A binder for this site has to cover greasy side chains while accommodating the acidic ones beside them, which are costly to strip of water. The target is a CYTH domain-containing protein from Flavobacteriales, and the site spans a helix, several strands and their neighbouring loops.

Target sequence: MPIEIERKYLVHKHLLPKLEVFQYHSIIQGYLSSDPNLTIRIRLKNNKAFLTFKGKTTGISRTEIEIPVDVSVADELISSFELKTLVKKRYLIPFEEILIELDVFEGPLQGLILAEIELKSEGQEIVLPDWIADDVSDREEYYNSNLINS

The starting minibinder, with 74 residues and three helices: MRRRSREERIDELADEILEQVKEQLKEILKDEEEAKDFIDFLNEFVDKNERLSDLIDRLLKEIIEFLEEFIRRR

Computed backbone of the complex, before any changes:
């Protein structure tokens, strides 16, 4: 099965680079299932939509199957089931040999900023910029499926 | 001729989702082992959860049936 390996970090907001120079994705997402053993997510990313199945996290790895679907399907799922959604801009920030995905949350979660780095393996060594703070990969309060309920 | 109930709207949405999901799963799951792993994953969740919404329950069960059929034909 396809595997996602990632680390999630808090950031030092006052040390962030100027974000306007980086590309970003506009993301709206909701959850059909928030169960940690099977997360089912519907996501609008710019003009595309995805239905994602995520398994239980072991370490920093979890099964992930992401399936493109029509935007109309995502719109109907969100509206017809009145799903709670989270809204964020995901900035794509290259640094050294990695791509840092910096999520700037909007709406009810405004003020929250998290960085994610997808790894090729659990043992991959990475160099982090000075604006990266605590690793929160194992802190459940920062899972998107839990943040949406806050 | 007929009015669509909430249940019929859910079924129509499920039909549309399943059509798109089934096509994509053929491409995403490269071999029989990956398909079996996904079946086991979904079955465990369905079997242990009594409070699934009608849509989720239908989606998971039909995906399982589809993958089982797909494996049998190989």
């Amino acid at each position: 099965m396809p595997i996602e390996i990632e680390r999630k970090y808090l950031v030092h907001k006052h040390l962030l680079p100027k974000l306007e120079v980086f590309q970003y994705h506009s993301i709206i997402q909701g959850y059909l299932s928030s169960d940690p053993n099977l997360t089912i997510r519907i996501r609008l990313k710019n003009n595309k939509a995805f239905l994602t199945f995520k398994g239980k996290t072991t370490g920093i790895s979890r099964t992930e199957i992401e399936i493109p679907v029509d935007v109309s399907v995502a719109d109907e799922l969100i509206s017809s089931f009145e799903l709670k959604t989270l809204v964020k801009k995901r900035y794509l920030i290259p640094f050294e040999e990695i791509l840092i995905e910096l999520d700037v949350f909007e709406g009810p979660l405004q003020g929250l900023i998290l960085a994610e780095i997808e790894l090729k393996s659990e043992g991959q060594e990475i160099v982090l910029p000075d604006w990266i703070a605590d690793d929160v990969s194992d802190r459940e309060e920062y899972y998107n499926s839990n943040l949406i309920n806050s | 001729m007929r009015r669509r109930s909430r249940e019929e709207r859910i079924d129509e949405l499920a039909d549309e989702i399943l059509e798109q999901v089934k096509e994509q799963l053929k491409e995403i799951l490269k071999d029989e082992e990956e398909a079996k792993d996904f079946i086991d994953f979904l079955n465990e969740f369905v079997d242990k959860n009594e409070r699934l919404s009608d849509l989720i329950d239908r989606l998971l069960k039909e995906i399982i049936e589809f993958l089982e059929e797909f494996i049998r034909r190989r």

None of these binders was made or tested, so all structures and binding effects are computed predictions. A script chose the edits and applied each set to the best design so far, called the reference. Residues belong to the binder unless marked as the target's.

## Design 1: positions 6, 13, 45, 56

With tyrosine in place of both Arg6 and Phe45, serine in place of Leu13 and glutamate in place of Ile56, this design was predicted to underperform the starting reference.

Leu13 had rested against target Glu76 and Leu77; serine hydrogen-bonded to the glutamate and reached target Phe81 but left the leucine. Glu56 only grazed target Leu32, where isoleucine had packed. These losses probably outweighed Tyr45's new hydrogen bond to target Ser33.

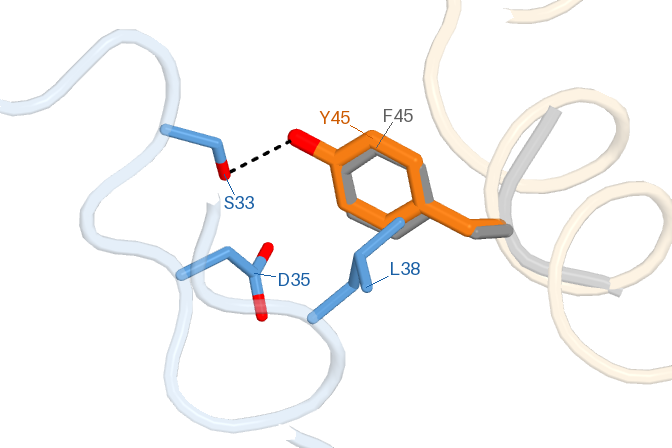
Tyrosine (orange) in place of Phe45 (gray), with target Ser33, Asp35 and Leu38 (blue). The close-ups each come from a single predicted structure, whose polar contacts are dashed; some don't hold up in repeat predictions, and the text doesn't count them.

## Design 2: positions 28, 41, 49, 60

The edits were proline in place of Ile28, tryptophan in place of Phe41, aspartate in place of Asn49 and phenylalanine in place of Leu60. Modelling suggested this design might well bind far less tightly than the reference.

Both new aromatics reached target Phe53, but proline gave up Ile28's contact with target Ile65. Lacking a backbone amide hydrogen, it may also have disturbed helix 1.

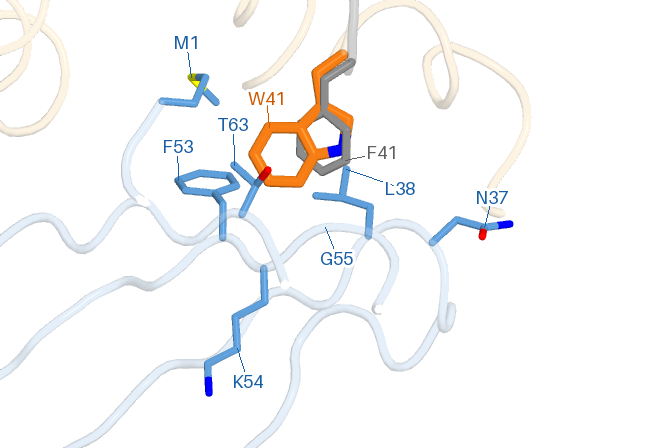
Tryptophan in place of Phe41, with target Met1, Leu38, Phe53 and Thr63.

## Design 3: positions 16, 37, 56

With arginine in place of Glu16, glutamate in place of Asp37 and leucine in place of Ile56, predicted binding seemed stronger, and this became the reference.

Glu16 had sat near the like charge of target Asp70, whereas arginine formed a salt bridge with target Glu76. Glu37 hydrogen-bonded to the backbone of target Met1, and Leu56 touched target Ile40 as well as Leu32. Turning repulsion into attraction plausibly helped, though no edit was isolated.

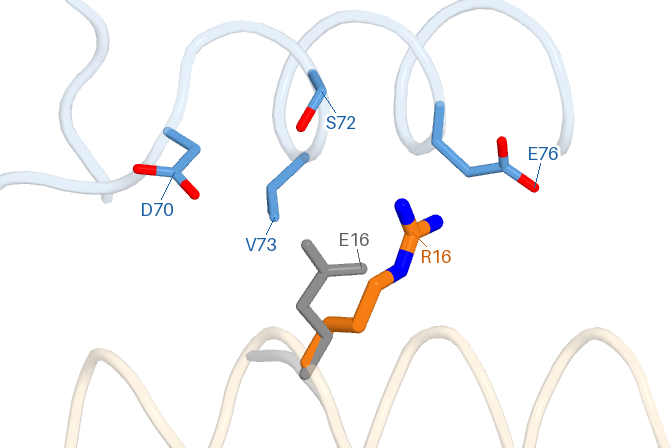
Arginine in place of Glu16, with target Asp70, Val73 and Glu76.

## Design 4: positions 13, 24, 29, 34

This design put tyrosine in place of Leu13, leucine in place of Gln24, methionine in place of Leu29 and arginine in place of Glu34. The modelled interaction was greatly weakened.

No reliable binding geometry emerged, leaving the cause uncertain. Leu13 had fitted against target Glu76, Leu77 and Phe81, where tyrosine may have been too bulky.

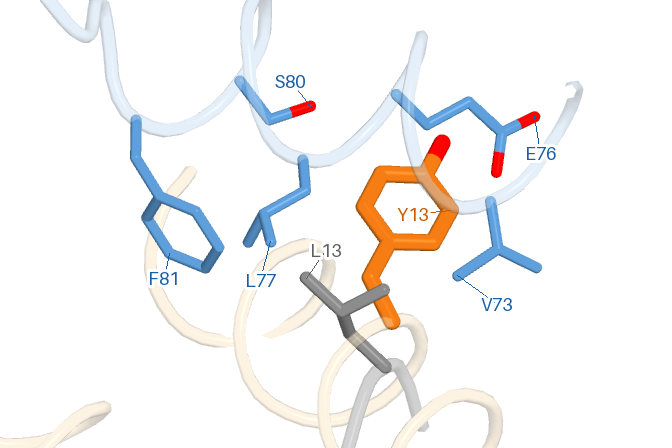
Tyrosine in place of Leu13, with target Glu76, Leu77 and Phe81.

## Design 5: positions 24, 42, 55, 56

Next came histidine in place of Gln24, methionine in place of Leu42, asparagine in place of Leu55 and valine in place of Leu56. Against the reference, the prediction was far worse.

Position 24 and the unedited Leu25 both lost target Ile67. Asn55 still met target Phe81, but a polar amide is probably a poorer partner for that ring than leucine.

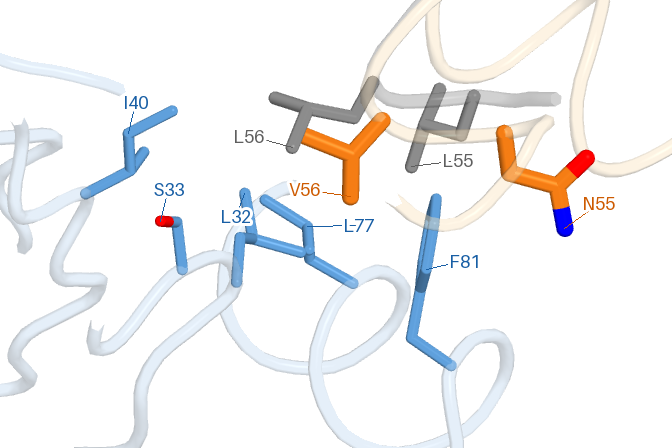
Valine in place of Leu56 and asparagine in place of Leu55, with target Leu32, Ile40 and Phe81.

## Design 6: positions 16, 28, 34, 42

Glutamine in place of Arg16, proline in place of Ile28, aspartate in place of Glu34 and tyrosine in place of Leu42 gave a design predicted to fall far short of the reference.

It could not be placed on the target with confidence. Neutral glutamine cannot keep the salt bridge to target Glu76, and proline may again have strained helix 1.

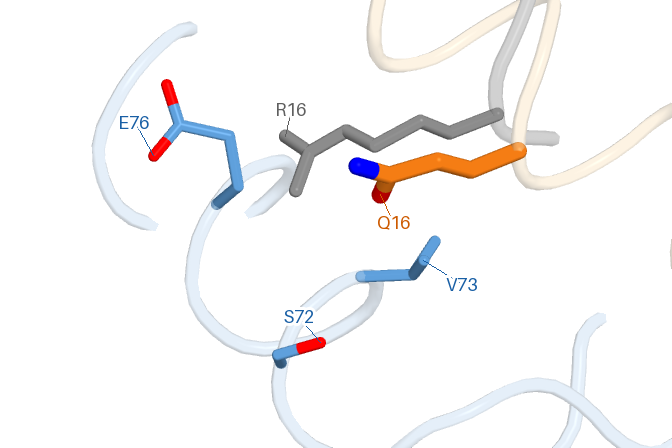
Glutamine in place of Arg16, with target Ser72, Val73 and Glu76.

## Design 7: positions 17, 24, 34, 41

This design carried leucine in place of Ile17, aspartate in place of both Gln24 and Glu34, and isoleucine in place of Phe41. By prediction it might well bind more tightly, and it became the reference.

Leu17 kept target Val73 and exchanged target Leu77 for Leu51. Asp34 gained a hydrogen bond to the backbone of target Met1. Ile41 made only light contact where phenylalanine had packed, but Leu42 now met target Leu38 and Leu29 met target Ile65. The gain may have come from the interface resettling as a whole.

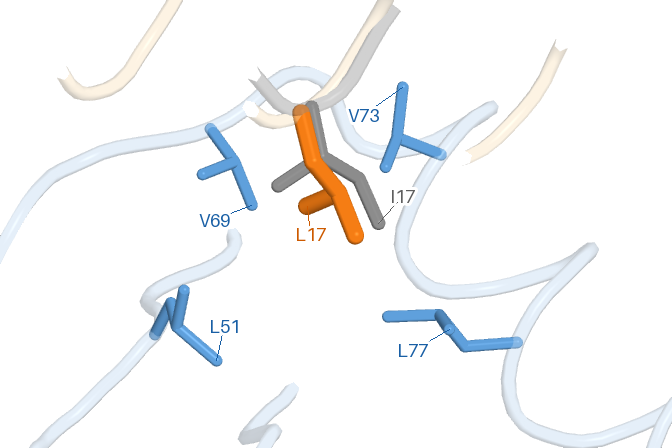
Leucine in place of Ile17, with target Leu51, Val73 and Leu77.

## Design 8: positions 4, 20, 29, 55

With histidine in place of Arg4, leucine in place of Gln20, glutamine in place of Leu29 and glutamate in place of Leu55, computed binding strength seemed far lower than the reference's.

The model gave no dependable complex. Leucine cannot reproduce Gln20's hydrogen bonds to target Asp70, and polar groups at 29 and 55 probably suited target Ile65 and Phe81 poorly.

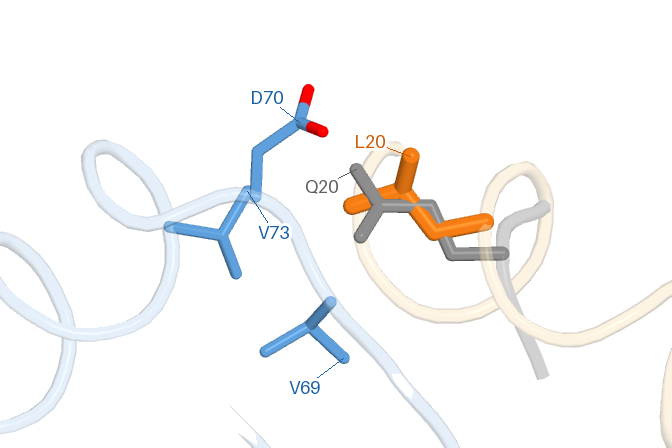
Leucine in place of Gln20, with target Val69, Asp70 and Val73.

## Design 9: positions 7, 20, 28, 60

The edits were lysine in place of Glu7, methionine in place of Gln20, glutamine in place of Ile28 and valine in place of Leu60. The predicted interaction was roughly preserved, and the reference stayed.

Met20 lost the hydrogen bonds to target Asp70 but added packing on target Val73. Gln28 made the opposite trade, leaving target Pro2 and Ile65 to hydrogen-bond with the backbone of target Glu66. Gains and losses may have cancelled.

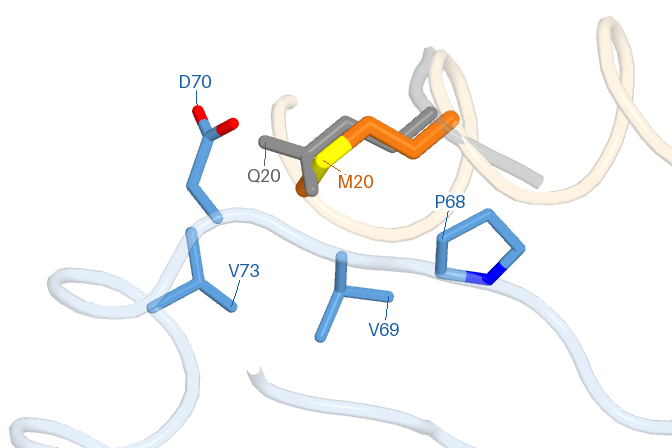
Methionine in place of Gln20, with target Val69, Asp70 and Val73.

## Design 10: positions 1, 6, 45

Histidine in place of Met1, lysine in place of Arg6 and tyrosine in place of Phe45 were computed to be about equivalent to the reference, and were not kept.

Positions 1 and 6 had little or no contact. Tyr45 retained the ring's packing on target Asp35 and Leu38 and hydrogen-bonded to target Ser33, perhaps only repaying the cost of taking its hydroxyl out of water.

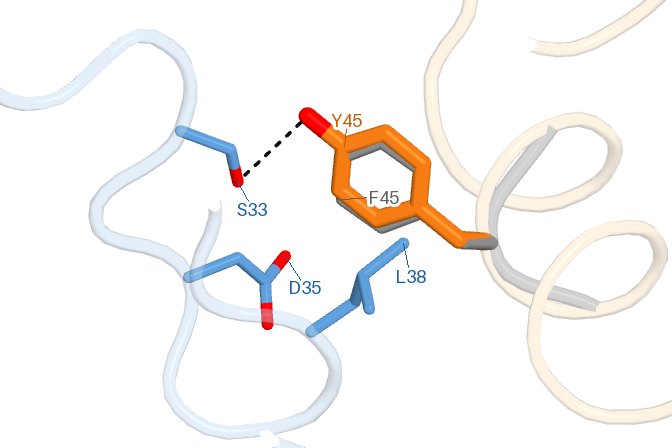
Tyrosine in place of Phe45, with target Ser33, Asp35 and Leu38.

## Design 11: positions 21, 38, 42, 45

With methionine in place of both Val21 and Phe45, valine in place of Phe38 and isoleucine in place of Leu42, this design was predicted to underperform the reference by a wide margin.

Its position on the target was unresolved. Phe38 had covered target Phe53 and Ile65, and Phe45 target Asp35 and Leu38. Every replacement was hydrophobic, suggesting that shape mattered as well as greasiness.

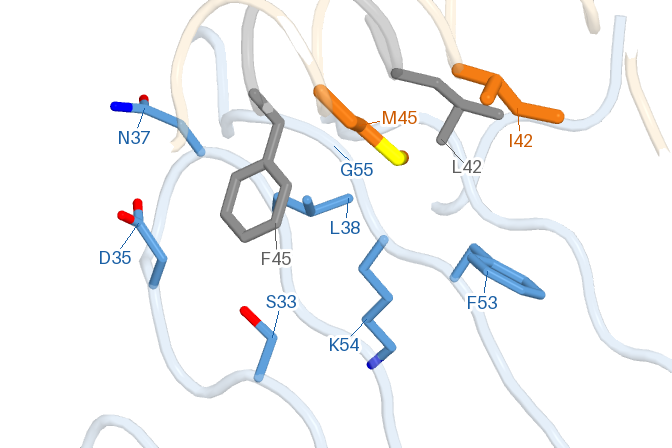
Methionine in place of Phe45 and isoleucine in place of Leu42, with target Asp35, Leu38 and Phe53.

## Design 12: positions 25, 38, 45

This design put valine in place of Leu25, methionine in place of Phe38 and tryptophan in place of Phe45. The model indicated it might well bind much less tightly than the reference.

Val25 still touched target Ile67. However, Met38 exchanged target Phe53 for Met1, and Trp45 exchanged target Asp35 for Ser33. Losing the aromatic pairing at 38 was one plausible cost.

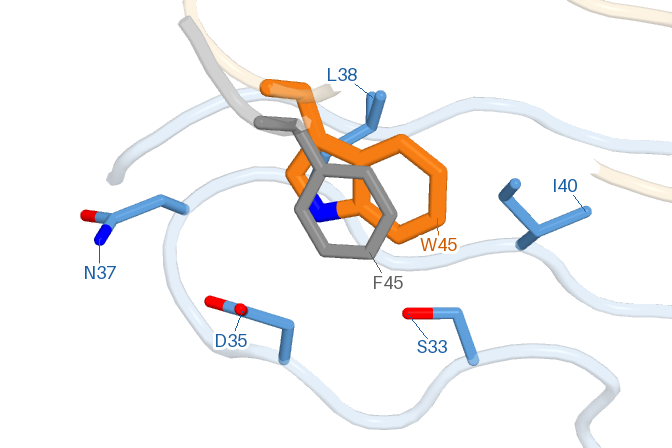
Tryptophan in place of Phe45, with target Ser33, Asp35 and Leu38.

## Design 13: positions 6, 14, 51, 55

With tyrosine in place of Arg6, glycine in place of Ala14, histidine in place of Arg51 and phenylalanine in place of Leu55, predicted binding strength seemed higher. This became the reference.

Leu55 had touched target Phe81 alone, while the broader phenylalanine also covered target Leu77. Tyr6 hydrogen-bonded to the backbone of target Ser80, where arginine had merely brushed the next residue. Positions 14 and 51 made no steady contact, so 6 and 55 were the likelier contributors.

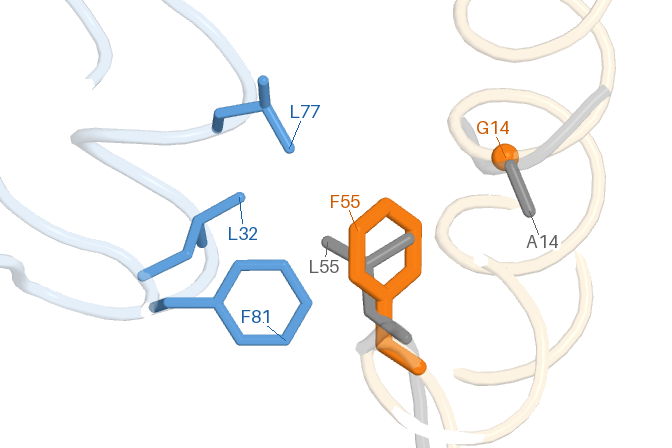
Phenylalanine in place of Leu55 and glycine in place of Ala14, with target Leu32, Leu77 and Phe81.

## Design 14: positions 13, 19, 37

Histidine in place of Leu13, arginine in place of Glu19 and alanine in place of Glu37 weakened the modelled interaction.

Positions 13 and 17 both lost target Leu77, and Arg16's salt bridge moved from target Glu76 to Asp70. Ala37 scarcely reached target Met1, while Arg19 had no steady partner. Polar histidine probably fitted the hydrophobic face of the target helix poorly.

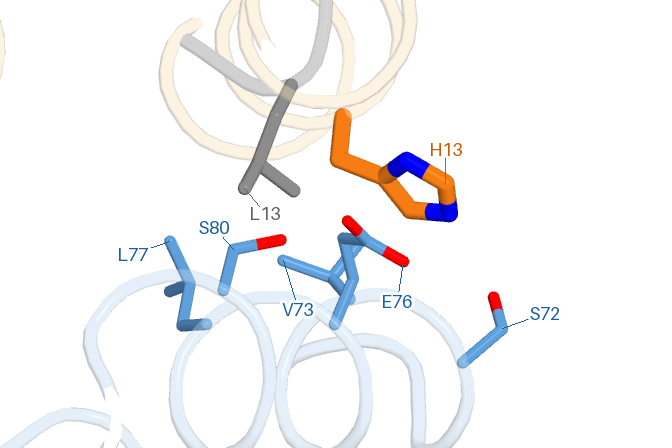
Histidine in place of Leu13, with target Val73, Glu76 and Leu77.

## Design 15: positions 20, 42, 55

The edits were valine in place of Gln20, threonine in place of Leu42 and methionine in place of Phe55. Compared with the reference, the computed result was far worse.

Short Val20 lost the hydrogen bonds to target Asp70 without the packing methionine had offered there. Thr42 only skimmed target Leu38, and Met55 let go of target Leu77. Each edit thinned the interface, so all may have contributed.

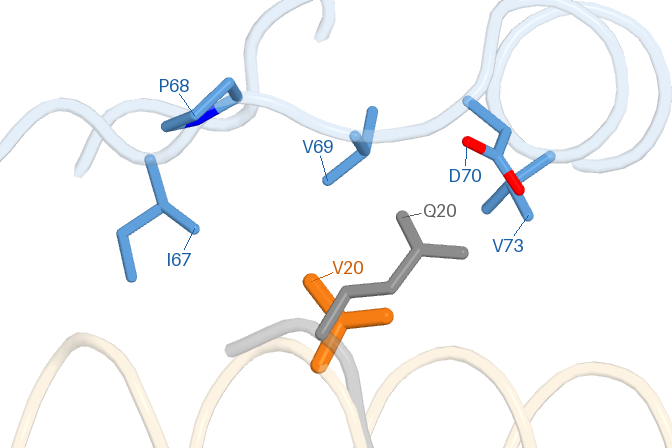
Valine in place of Gln20, with target Ile67, Val69 and Asp70.

## Design 16: positions 34, 37, 55, 56

With leucine in place of both Asp34 and Glu37, arginine in place of Phe55 and histidine in place of Leu56, this design was expected to trail far behind the reference.

No trustworthy bound arrangement was found. Leucine cannot supply Asp34's hydrogen bond to target Met1, and the polar replacements on helix 3 probably mismatched target Leu32, Leu77 and Phe81.

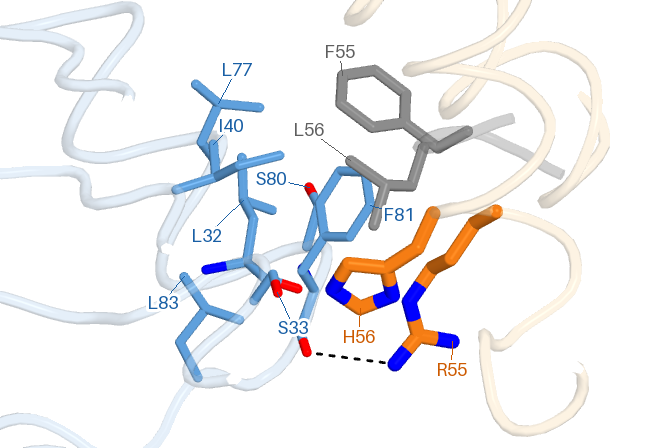
Histidine in place of Leu56 and arginine in place of Phe55, with target Leu32, Leu77 and Phe81.

## Design 17: positions 7, 37, 47, 70

This design had lysine in place of Glu7, alanine in place of Glu37, asparagine in place of Asp47 and methionine in place of Phe70. By prediction it might well bind as tightly as the reference, which stayed.

Only position 37 had steady contact, and alanine largely gave up target Met1. That apparently cost little, pointing to His13 as the likelier problem in design 14.

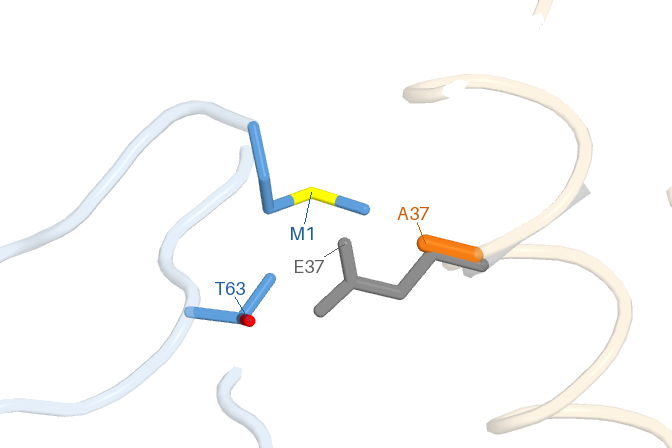
Alanine in place of Glu37, with target Met1 and Thr63.

## Design 18: positions 20, 24, 32, 60

With methionine in place of Gln20, glutamate in place of Asp24, lysine in place of Glu32 and valine in place of Leu60, modelled binding strength seemed about level. The reference was unchanged.

Met20 again traded hydrogen bonding for contact with target Val73, and Glu24 kept target Ile67 and Pro68. Val60 left target Leu38, a loss perhaps offset by Asn49's new hydrogen bond to target Asp35.

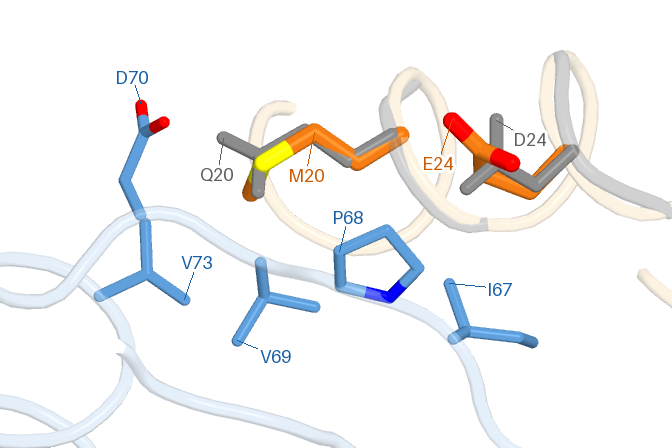
Methionine in place of Gln20 and glutamate in place of Asp24, with target Ile67, Pro68, Asp70 and Val73.

## Design 19: positions 24, 34, 37, 45

The edits were threonine in place of Asp24, glutamine in place of Asp34, aspartate in place of Glu37 and histidine in place of Phe45. The predicted interaction was sharply weakened.

Thr24 and Asp37 kept their partners, but Gln34 lost the hydrogen bond to target Met1 and His45 left target Asp35. Leu25 and Leu29 also came away from target Ile67 and Ile65, suggesting a wider loosening.

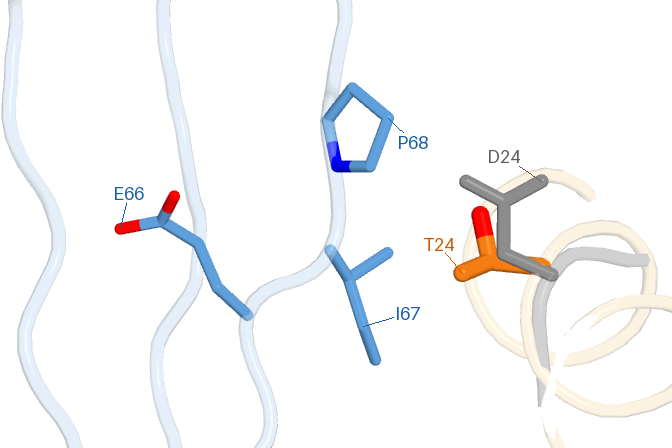
Threonine in place of Asp24, with target Glu66, Ile67 and Pro68.

## What this target wants

Design 13, which also carried the edits of designs 3 and 7, was the best overall. It was predicted to be far better than the start, with a confidently modelled interface.

Its sequence: MRRRSYEERIDELGDRLLEQVKEDLKEILKDEEDAKEFIDILNEFVDKNEHLSDFLDRLLKEIIEFLEEFIRRR

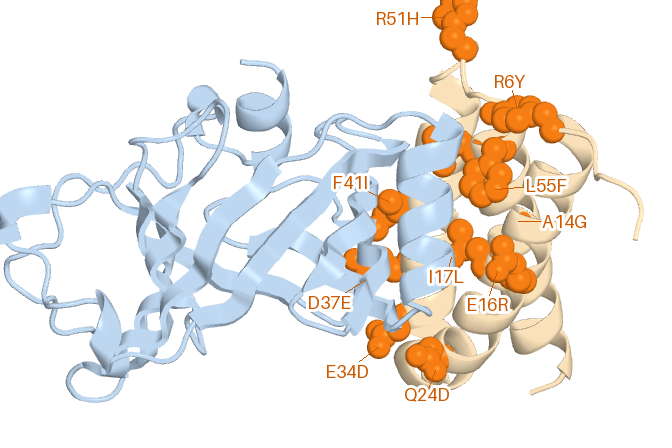
The final complex, with the target pale blue, the binder pale orange and side chains that differ from the start as orange spheres.

Edits always came in groups, so preferences at single positions are inferences. The predictions favored a broad, well-fitted hydrophobic face. Leu13, Leu17 and Phe55 covered Val73, Leu77 and Phe81 on the target helix, while Val21 and Leu25 met target Ile67. Phe38 lay against target Phe53 and Ile65, Leu42 and Phe45 against target Leu38, and Leu56 against target Leu32. Tyrosine was also tolerated at 45.

Around that face, the predictions favored matched polar partners: Arg16 for target Glu76, Asp34 and Tyr6 for the target backbone at Met1 and Ser80, and Gln20 for target Asp70, with methionine a tolerated alternative at 20. They argued against polar or charged residues at 13, 55 and 56, proline at 28, short valine at 20, and giving up Phe38 or Leu42.